Biochemist: The target is the bacterial flagellar biosynthesis repressor FlbT: MPLKLTLKPDEKVLIGTAVITNAGQKCEIIIQNTVPVVREKDIITAENADTIVKKIYHVILNMYVEPKNEPEYHEVYFKLVKELFNACPDQVVLAMIMEVSQKILEGNHYQALKKCKKLLNFEAELLANVPG

The starting nanobody is: QVQLVESGGGLVQAGGSLRLSCAASGITSDDHIMGWYRQAPGKERELVAGITSSGSFRYYADSVKGRFTISRDNAKNTVYLQMNSLKPEDTAVYYCAALEFGPRLKMYWGQGTQVTVSS

Predicted starting complex, target first:
Amino acid sequence: MPLKLTLKPDEKVLIGTAVITNAGQKCEIIIQNTVPVVREKDIITAENADTIVKKIYHVILNMYVEPKNEPEYHEVYFKLVKELFNACPDQVVLAMIMEVSQKILEGNHYQALKKCKKLLNFEAELLANVPG
Amino acid sequence: QVQLVESGGGLVQAGGSLRLSCAASGITSDDHIMGWYRQAPGKERELVAGITSSGSFRYYADSVKGRFTISRDNAKNTVYLQMNSLKPEDTAVYYCAALEFGPRLKMYWGQGTQVTVSS
């Protein structure tokens, strides 16, 4: 199914492995074939991944946009998940990691990213409540 | 080779109890999580409860919290799901699952055991 995207001025979108920036006015584009697509609001770069969960999200993003290299990211995913669980041994984290991991193994990396967003929100709330 | 074998399913009246067992063999890594999923007809498989390899951390879905208890006996490599105060909406095929972390992420599934709760 073709996918229609509306892009604001200067908005970024990741299409396949390419990062596209709308350099002009608000526009619409149509992607005619099936390819990974990630909107600007859902992009976390390696440079900006400054928390454990942001790094996990970035790794899953790489799995999604580079399907031929997806297995190569599993070891990094494991190391980050282990680090997260050691830092935050919480039942909510346990459940979210099981759900994210299930989606990765099903090959549904888009849904893995969506579920990992819930973990990002959980982490952000924890960090906002930590004194000092 | 990892094998997960569920037992303990069956037919029970609402308000009753069942205890599911999952005998695991072939899991050699301490870096794993085990859990119970369930799938009702026409619905997606959902995580019901999870437990770490040490048993120190446990998860329950909101729909079963306070009624279901997950536990493990590491000497027997067996994970249990005690299901109390069963409701018709708990009717599903229950699957044991193991998520093993490592250089390759792996997930293993049992064959499933039917739980039917009659009103």

How does it sit?

Structural biologist: Every structure and binding effect here is inferred by computation, not observed. Numbering runs sequentially along each chain, without an antibody scheme.

The nanobody covers a largely helical, hydrophobic surface. Its I33, L47, Y37 and L99 surround target M98, and Y37 hydrogen-bonds to target Q102. CDR1's D31 forms a salt bridge with target K82. CDR2's F57 meets target P89, while CDR3's F101 and L105 reach the helix bearing target Y77 and F78.

Biochemist: Is the P103F mutant a stronger binder?

Structural biologist: No, it's predicted to be weaker. CDR3's proline grazes target P71, H74 and E75, whereas phenylalanine rests against E75. An acidic side chain may be a poor partner for that ring, or the loop may need proline's rigidity. The starting design remains our template.

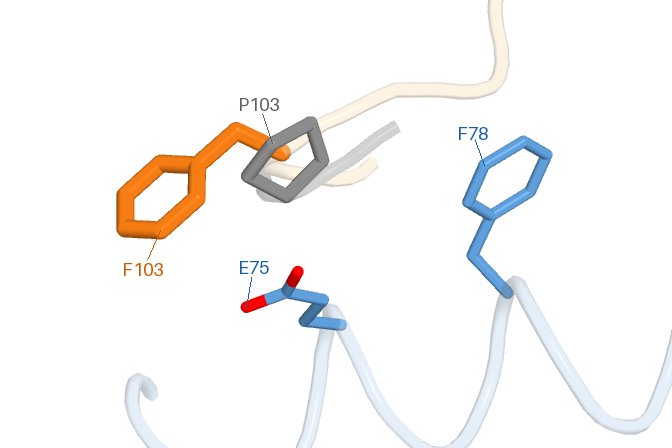
P103F near target E75 and F78, with the old side chain gray, the new one orange and target residues blue. In every panel, a dashed line is a polar contact in that particular model; the text counts only contacts that most of the models share.

Biochemist: Should I expect L99A to leave binding intact, or change it?

Structural biologist: Expect a change, much for the worse. This CDR3 leucine lies against target M98 and S101, and with alanine no reliable binding arrangement emerges. A methyl group probably leaves that central space underfilled. Leucine stays.

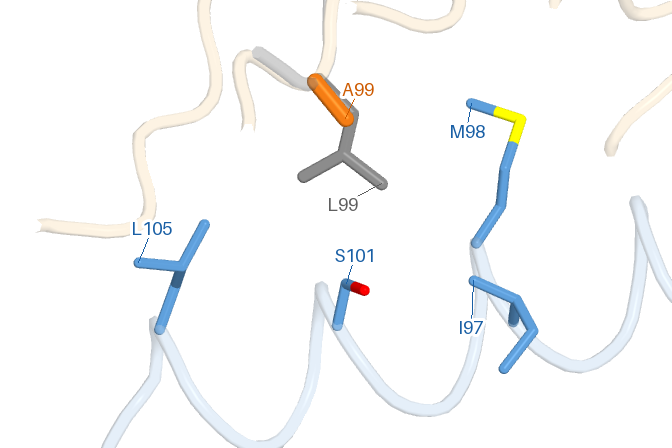
L99A beside target I97, M98, S101 and L105.

Biochemist: Would F101L make a stronger or a weaker candidate?

Structural biologist: Stronger, the prediction suggests. CDR3's phenylalanine contacts target F78, V81 and I97; leucine keeps only F78. Binder L99 gains target I97, but binder D31 loses target F78 and binder L105 loses target H74. Those losses don't explain an improvement, though a smaller hydrophobic side chain may fit more comfortably. F101L joins the template.

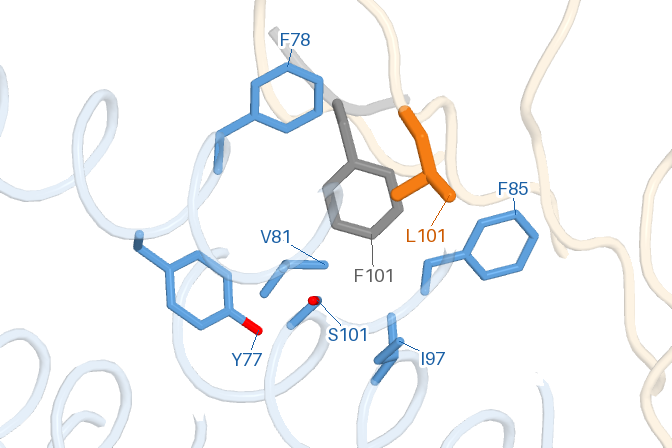
F101L among target Y77, F78, V81, F85 and I97.

Biochemist: Could you check whether L99F, G102D, L105I and K106N together give FlbT a stronger partner than the template?

Structural biologist: No, a far weaker one is predicted. In the template's CDR3, L99 contacts target I97 and S101, and L105 contacts target Y77, F78, S101 and L105. Binder G102 and K106 hardly reach the surface. The mutant has no dependable placement. Crowding by phenylalanine is plausible, but no substitution can be singled out, and none is kept.

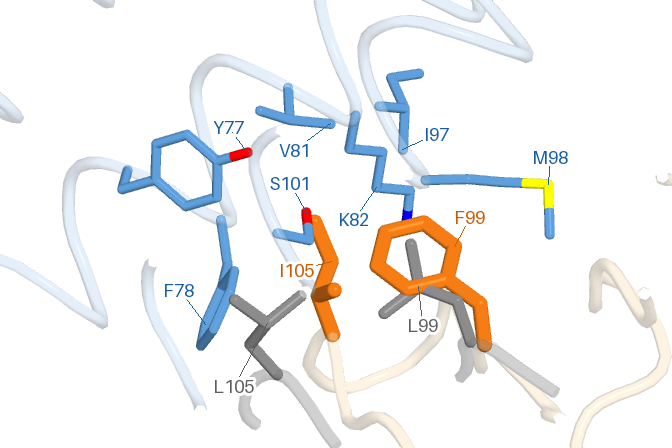
L105I and L99F near target Y77, F78, I97, M98 and S101.

Biochemist: Is the Y59I mutant a stronger binder?

Structural biologist: No, it's computed to be much weaker. CDR2's tyrosine lies across target Q91 and A95, while the mutant cannot be placed with confidence. Short, branched isoleucine probably cannot replace the ring's broad face. Tyrosine stays.

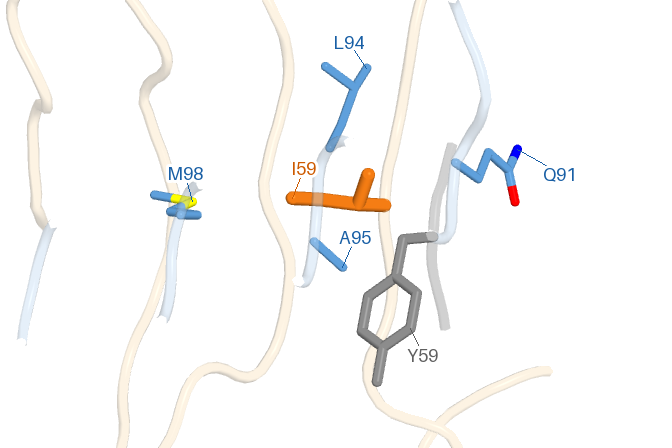
Y59I beside target Q91, L94, A95 and M98.

Biochemist: Should G35K, T52S, A97M and R104L together leave binding intact?

Structural biologist: No, modelled binding becomes far worse. CDR2's T52 normally contacts target F85 and L94. CDR1's G35 and CDR3's A97 skim target M98, and CDR3's R104 skims target F78. No convincing complex emerges afterward. Lysine and methionine might crowd the hydrophobic center, and serine lacks threonine's methyl group, but their effects are inseparable here. The template stands.

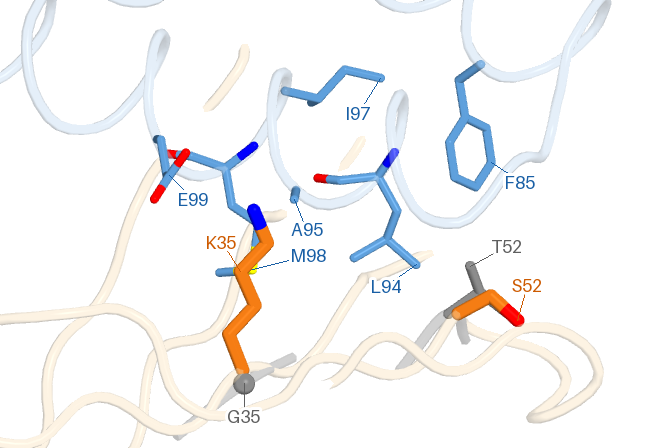
T52S and G35K, laid onto the earlier design's pose, near target F85, L94 and M98.

Biochemist: Would K106R make a stronger or a weaker candidate?

Structural biologist: Neither; predicted binding is about the same. Both lysine and arginine at this CDR3 position only brush target L105, so exchanging positive side chains probably matters little. The template keeps lysine.

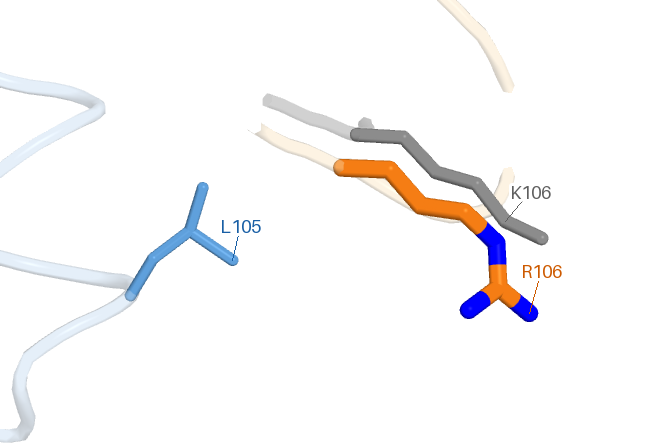
K106R beside target L105.

Biochemist: Could you check whether I33L with G102S gives FlbT a stronger partner?

Structural biologist: Yes, a stronger one is predicted. In CDR1, leucine keeps isoleucine's contacts with target I97 and M98 but gives up L94. CDR3's serine, like glycine, only grazes target F78. Framework Y37 gains a hydrogen bond to the backbone of target M98. Leucine's different branching may help the surfaces settle, though serine could also contribute. Both enter the template.

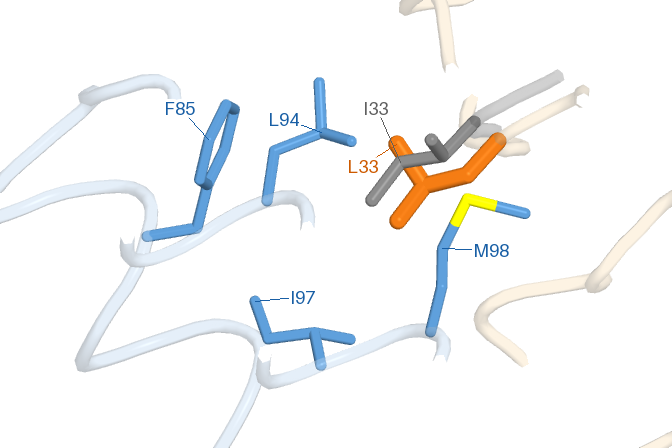
I33L among target F85, L94, I97 and M98.

Biochemist: Is a mutant with L33I, F57L, L101E and L105V a stronger binder?

Structural biologist: No, it's expected to be far weaker. In the template, L33 meets target I97 and M98, F57 meets target F85 and P89, L101 meets target F78, and L105 meets target Y77 and L105. The mutant finds no trustworthy fit. Putting glutamate's charge against an aromatic ring may be costly, but the other substitutions also alter packing residues. None carries forward.

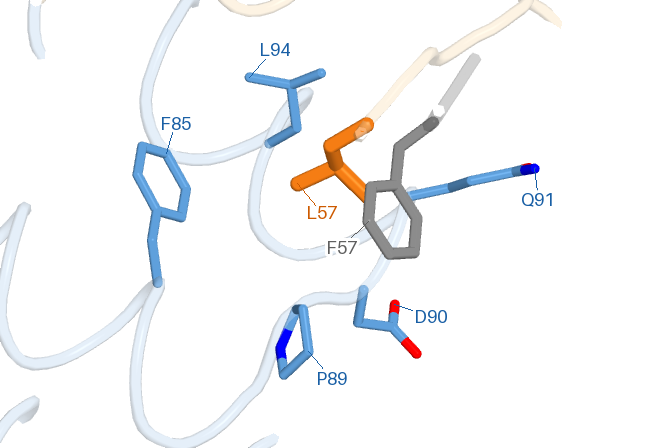
F57L near target F85, P89, D90, Q91 and L94.

Biochemist: Should I expect L33I with K106Y to leave binding intact, or change it?

Structural biologist: Expect a large change for the worse. Isoleucine trades target I97 for L94 while keeping M98; tyrosine, like lysine, scarcely reaches target L105. Binder Y37 loses its hydrogen bond to target M98's backbone, binder E44 its salt bridge to target K103, and binder P103 its contact with target F78. New packing against target M98 and V81 apparently cannot compensate. Either substitution could be responsible, and neither is kept.

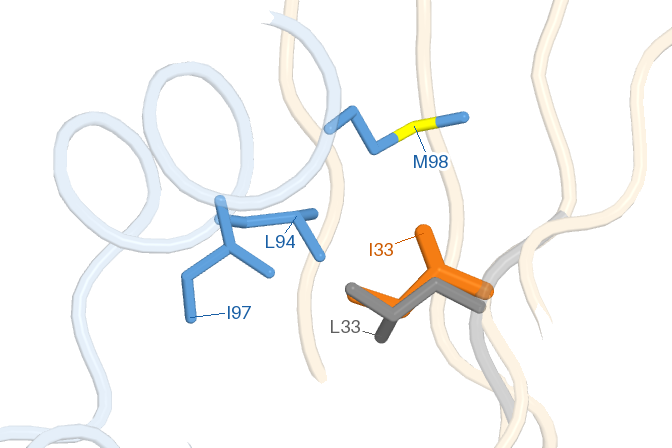
L33I beside target L94, I97 and M98.

Biochemist: Would Y59R make a stronger or a weaker candidate?

Structural biologist: Much weaker, by prediction. The template's tyrosine rests on target A95, and arginine leaves the binding orientation unresolved. Together with Y59I, this suggests that the site prefers an aromatic face to either a branched or a long, charged side chain. Tyrosine stays.

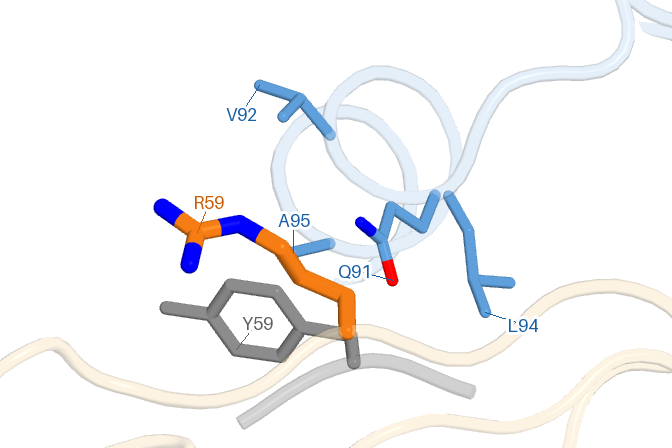
Y59R near target Q91, V92, L94 and A95.

Biochemist: Could you check whether F57I gives FlbT a stronger partner?

Structural biologist: Yes, a stronger partner as modelled. Isoleucine keeps phenylalanine's contacts with target F85 and P89 and adds D90, Q91 and L94. Binder L33 also gains target L94. A compact, branched side chain may nestle better where the target's loop joins a helix. F57I enters the template.

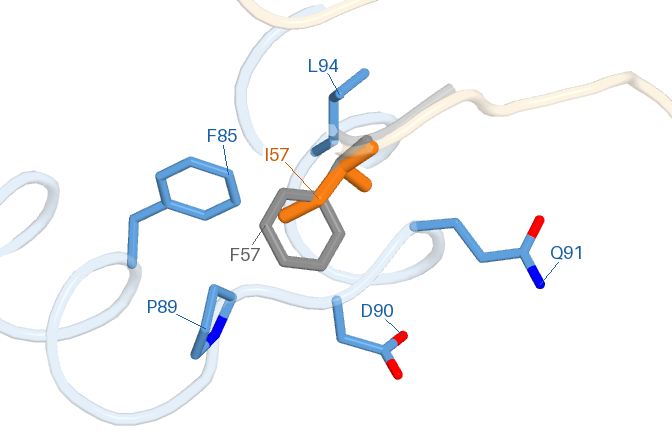
F57I among target F85, P89, D90, Q91 and L94.

Biochemist: Is a mutant with D31N, M34L, S53V and L105I a stronger binder?

Structural biologist: Yes, it's predicted to be stronger. Binder I105 retains leucine's contacts with target Y77 and L105, adds target H74, S101 and I104, and makes a backbone hydrogen bond to H74. D31N exchanges the salt bridge with target K82 for packing against target F78. CDR1's position 34 still just brushes target M98, and CDR2's position 53 has no consistent contact either way.

Elsewhere, packing grows on target F78, F85 and M98, while binder L33 loses target I97, binder Y37 its bond to target M98, and binder E44 its salt bridge. L105I is a tempting explanation, but it isn't isolated and also appears in an earlier unfavorable combination. All four join the template.

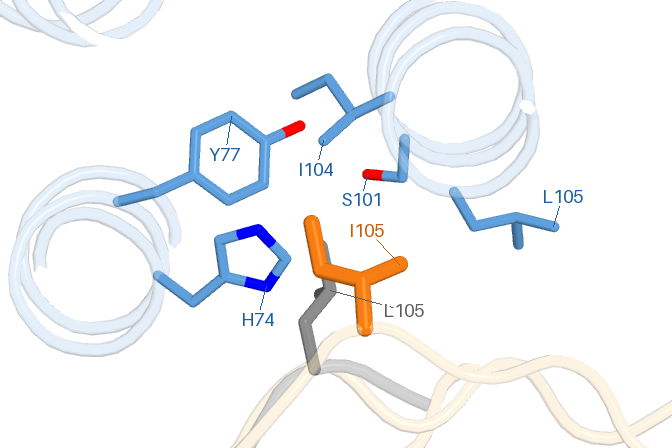
L105I among target H74, Y77, S101, I104 and L105.

Biochemist: Should I expect I57H with L101I to leave binding intact, or change it?

Structural biologist: Expect it to become far worse. Histidine contacts target P89 and hydrogen-bonds to its backbone, but loses isoleucine's contacts with target F85, D90 and L94. Binder residue 101 moves from target F78 to F85. Binder N31 also loses target F78, and binder R104 loses target P71. Binder Y37 switches its hydrogen bond from target Q102 to M98, and binder E44 regains its salt bridge. The new polar contacts apparently don't repay the lost packing. Neither substitution is kept.

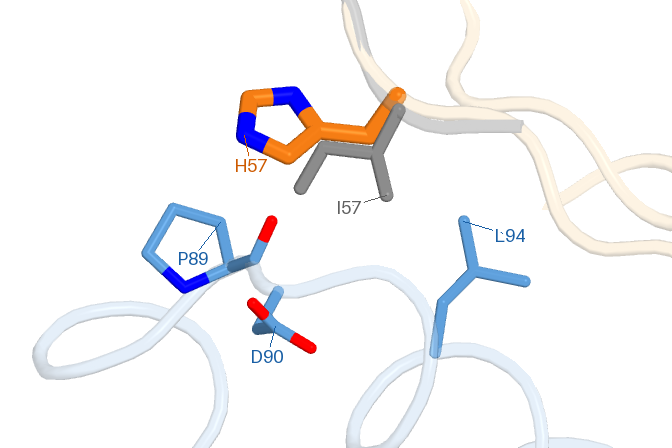
I57H near target P89, D90 and L94, with the old binder laid onto the new pose.

Biochemist: Would I51M make a stronger or a weaker candidate?

Structural biologist: Neither; it's computed to be roughly equivalent. Either side chain at this CDR2 position only skims target L94. Neighboring binder T52 gains contact with target F85, without evident benefit. Isoleucine stays.

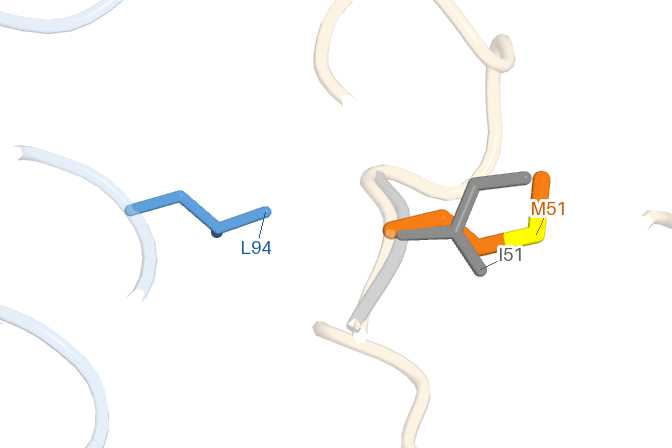
I51M beside target L94.

Biochemist: Which design comes out best overall?

Structural biologist: The template carrying D31N, I33L, M34L, S53V, F57I, F101L, G102S and L105I. It has a confidently modelled interface and is predicted to bind far better than the start.

Its sequence is: QVQLVESGGGLVQAGGSLRLSCAASGITSDNHLLGWYRQAPGKERELVAGITVSGSIRYYADSVKGRFTISRDNAKNTVYLQMNSLKPEDTAVYYCAALELSPRIKMYWGQGTQVTVSS

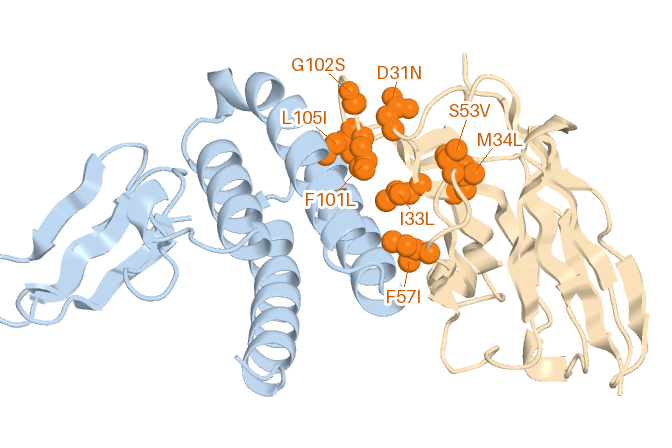
The final complex, with FlbT pale blue, the nanobody pale orange and side chains that differ from the start as orange spheres.

Biochemist: So what does FlbT want from a binder?

Structural biologist: The predictions favor well-fitted hydrophobic side chains over sheer bulk. Binder leucines 33, 47 and 99 surround target M98, and binder I105 lies between target H74 and L105. The clearest single-substitution evidence supports isoleucine at binder position 57 against the target's P89 loop, leucine at 101 against target F78, tyrosine at 59 over target Q91 and A95, and leucine at 99. Hydrogen bonds supplement this packing, including binder Y37 to target Q102, binder S102 to target E75, and binder Y60's backbone to target Q91.

The predictions disfavor shrinking binder L99 to alanine, replacing Y59 with isoleucine or arginine, and exchanging P103 for phenylalanine. Adding charge near the hydrophobic center also looks risky, although that evidence comes only from combined substitutions.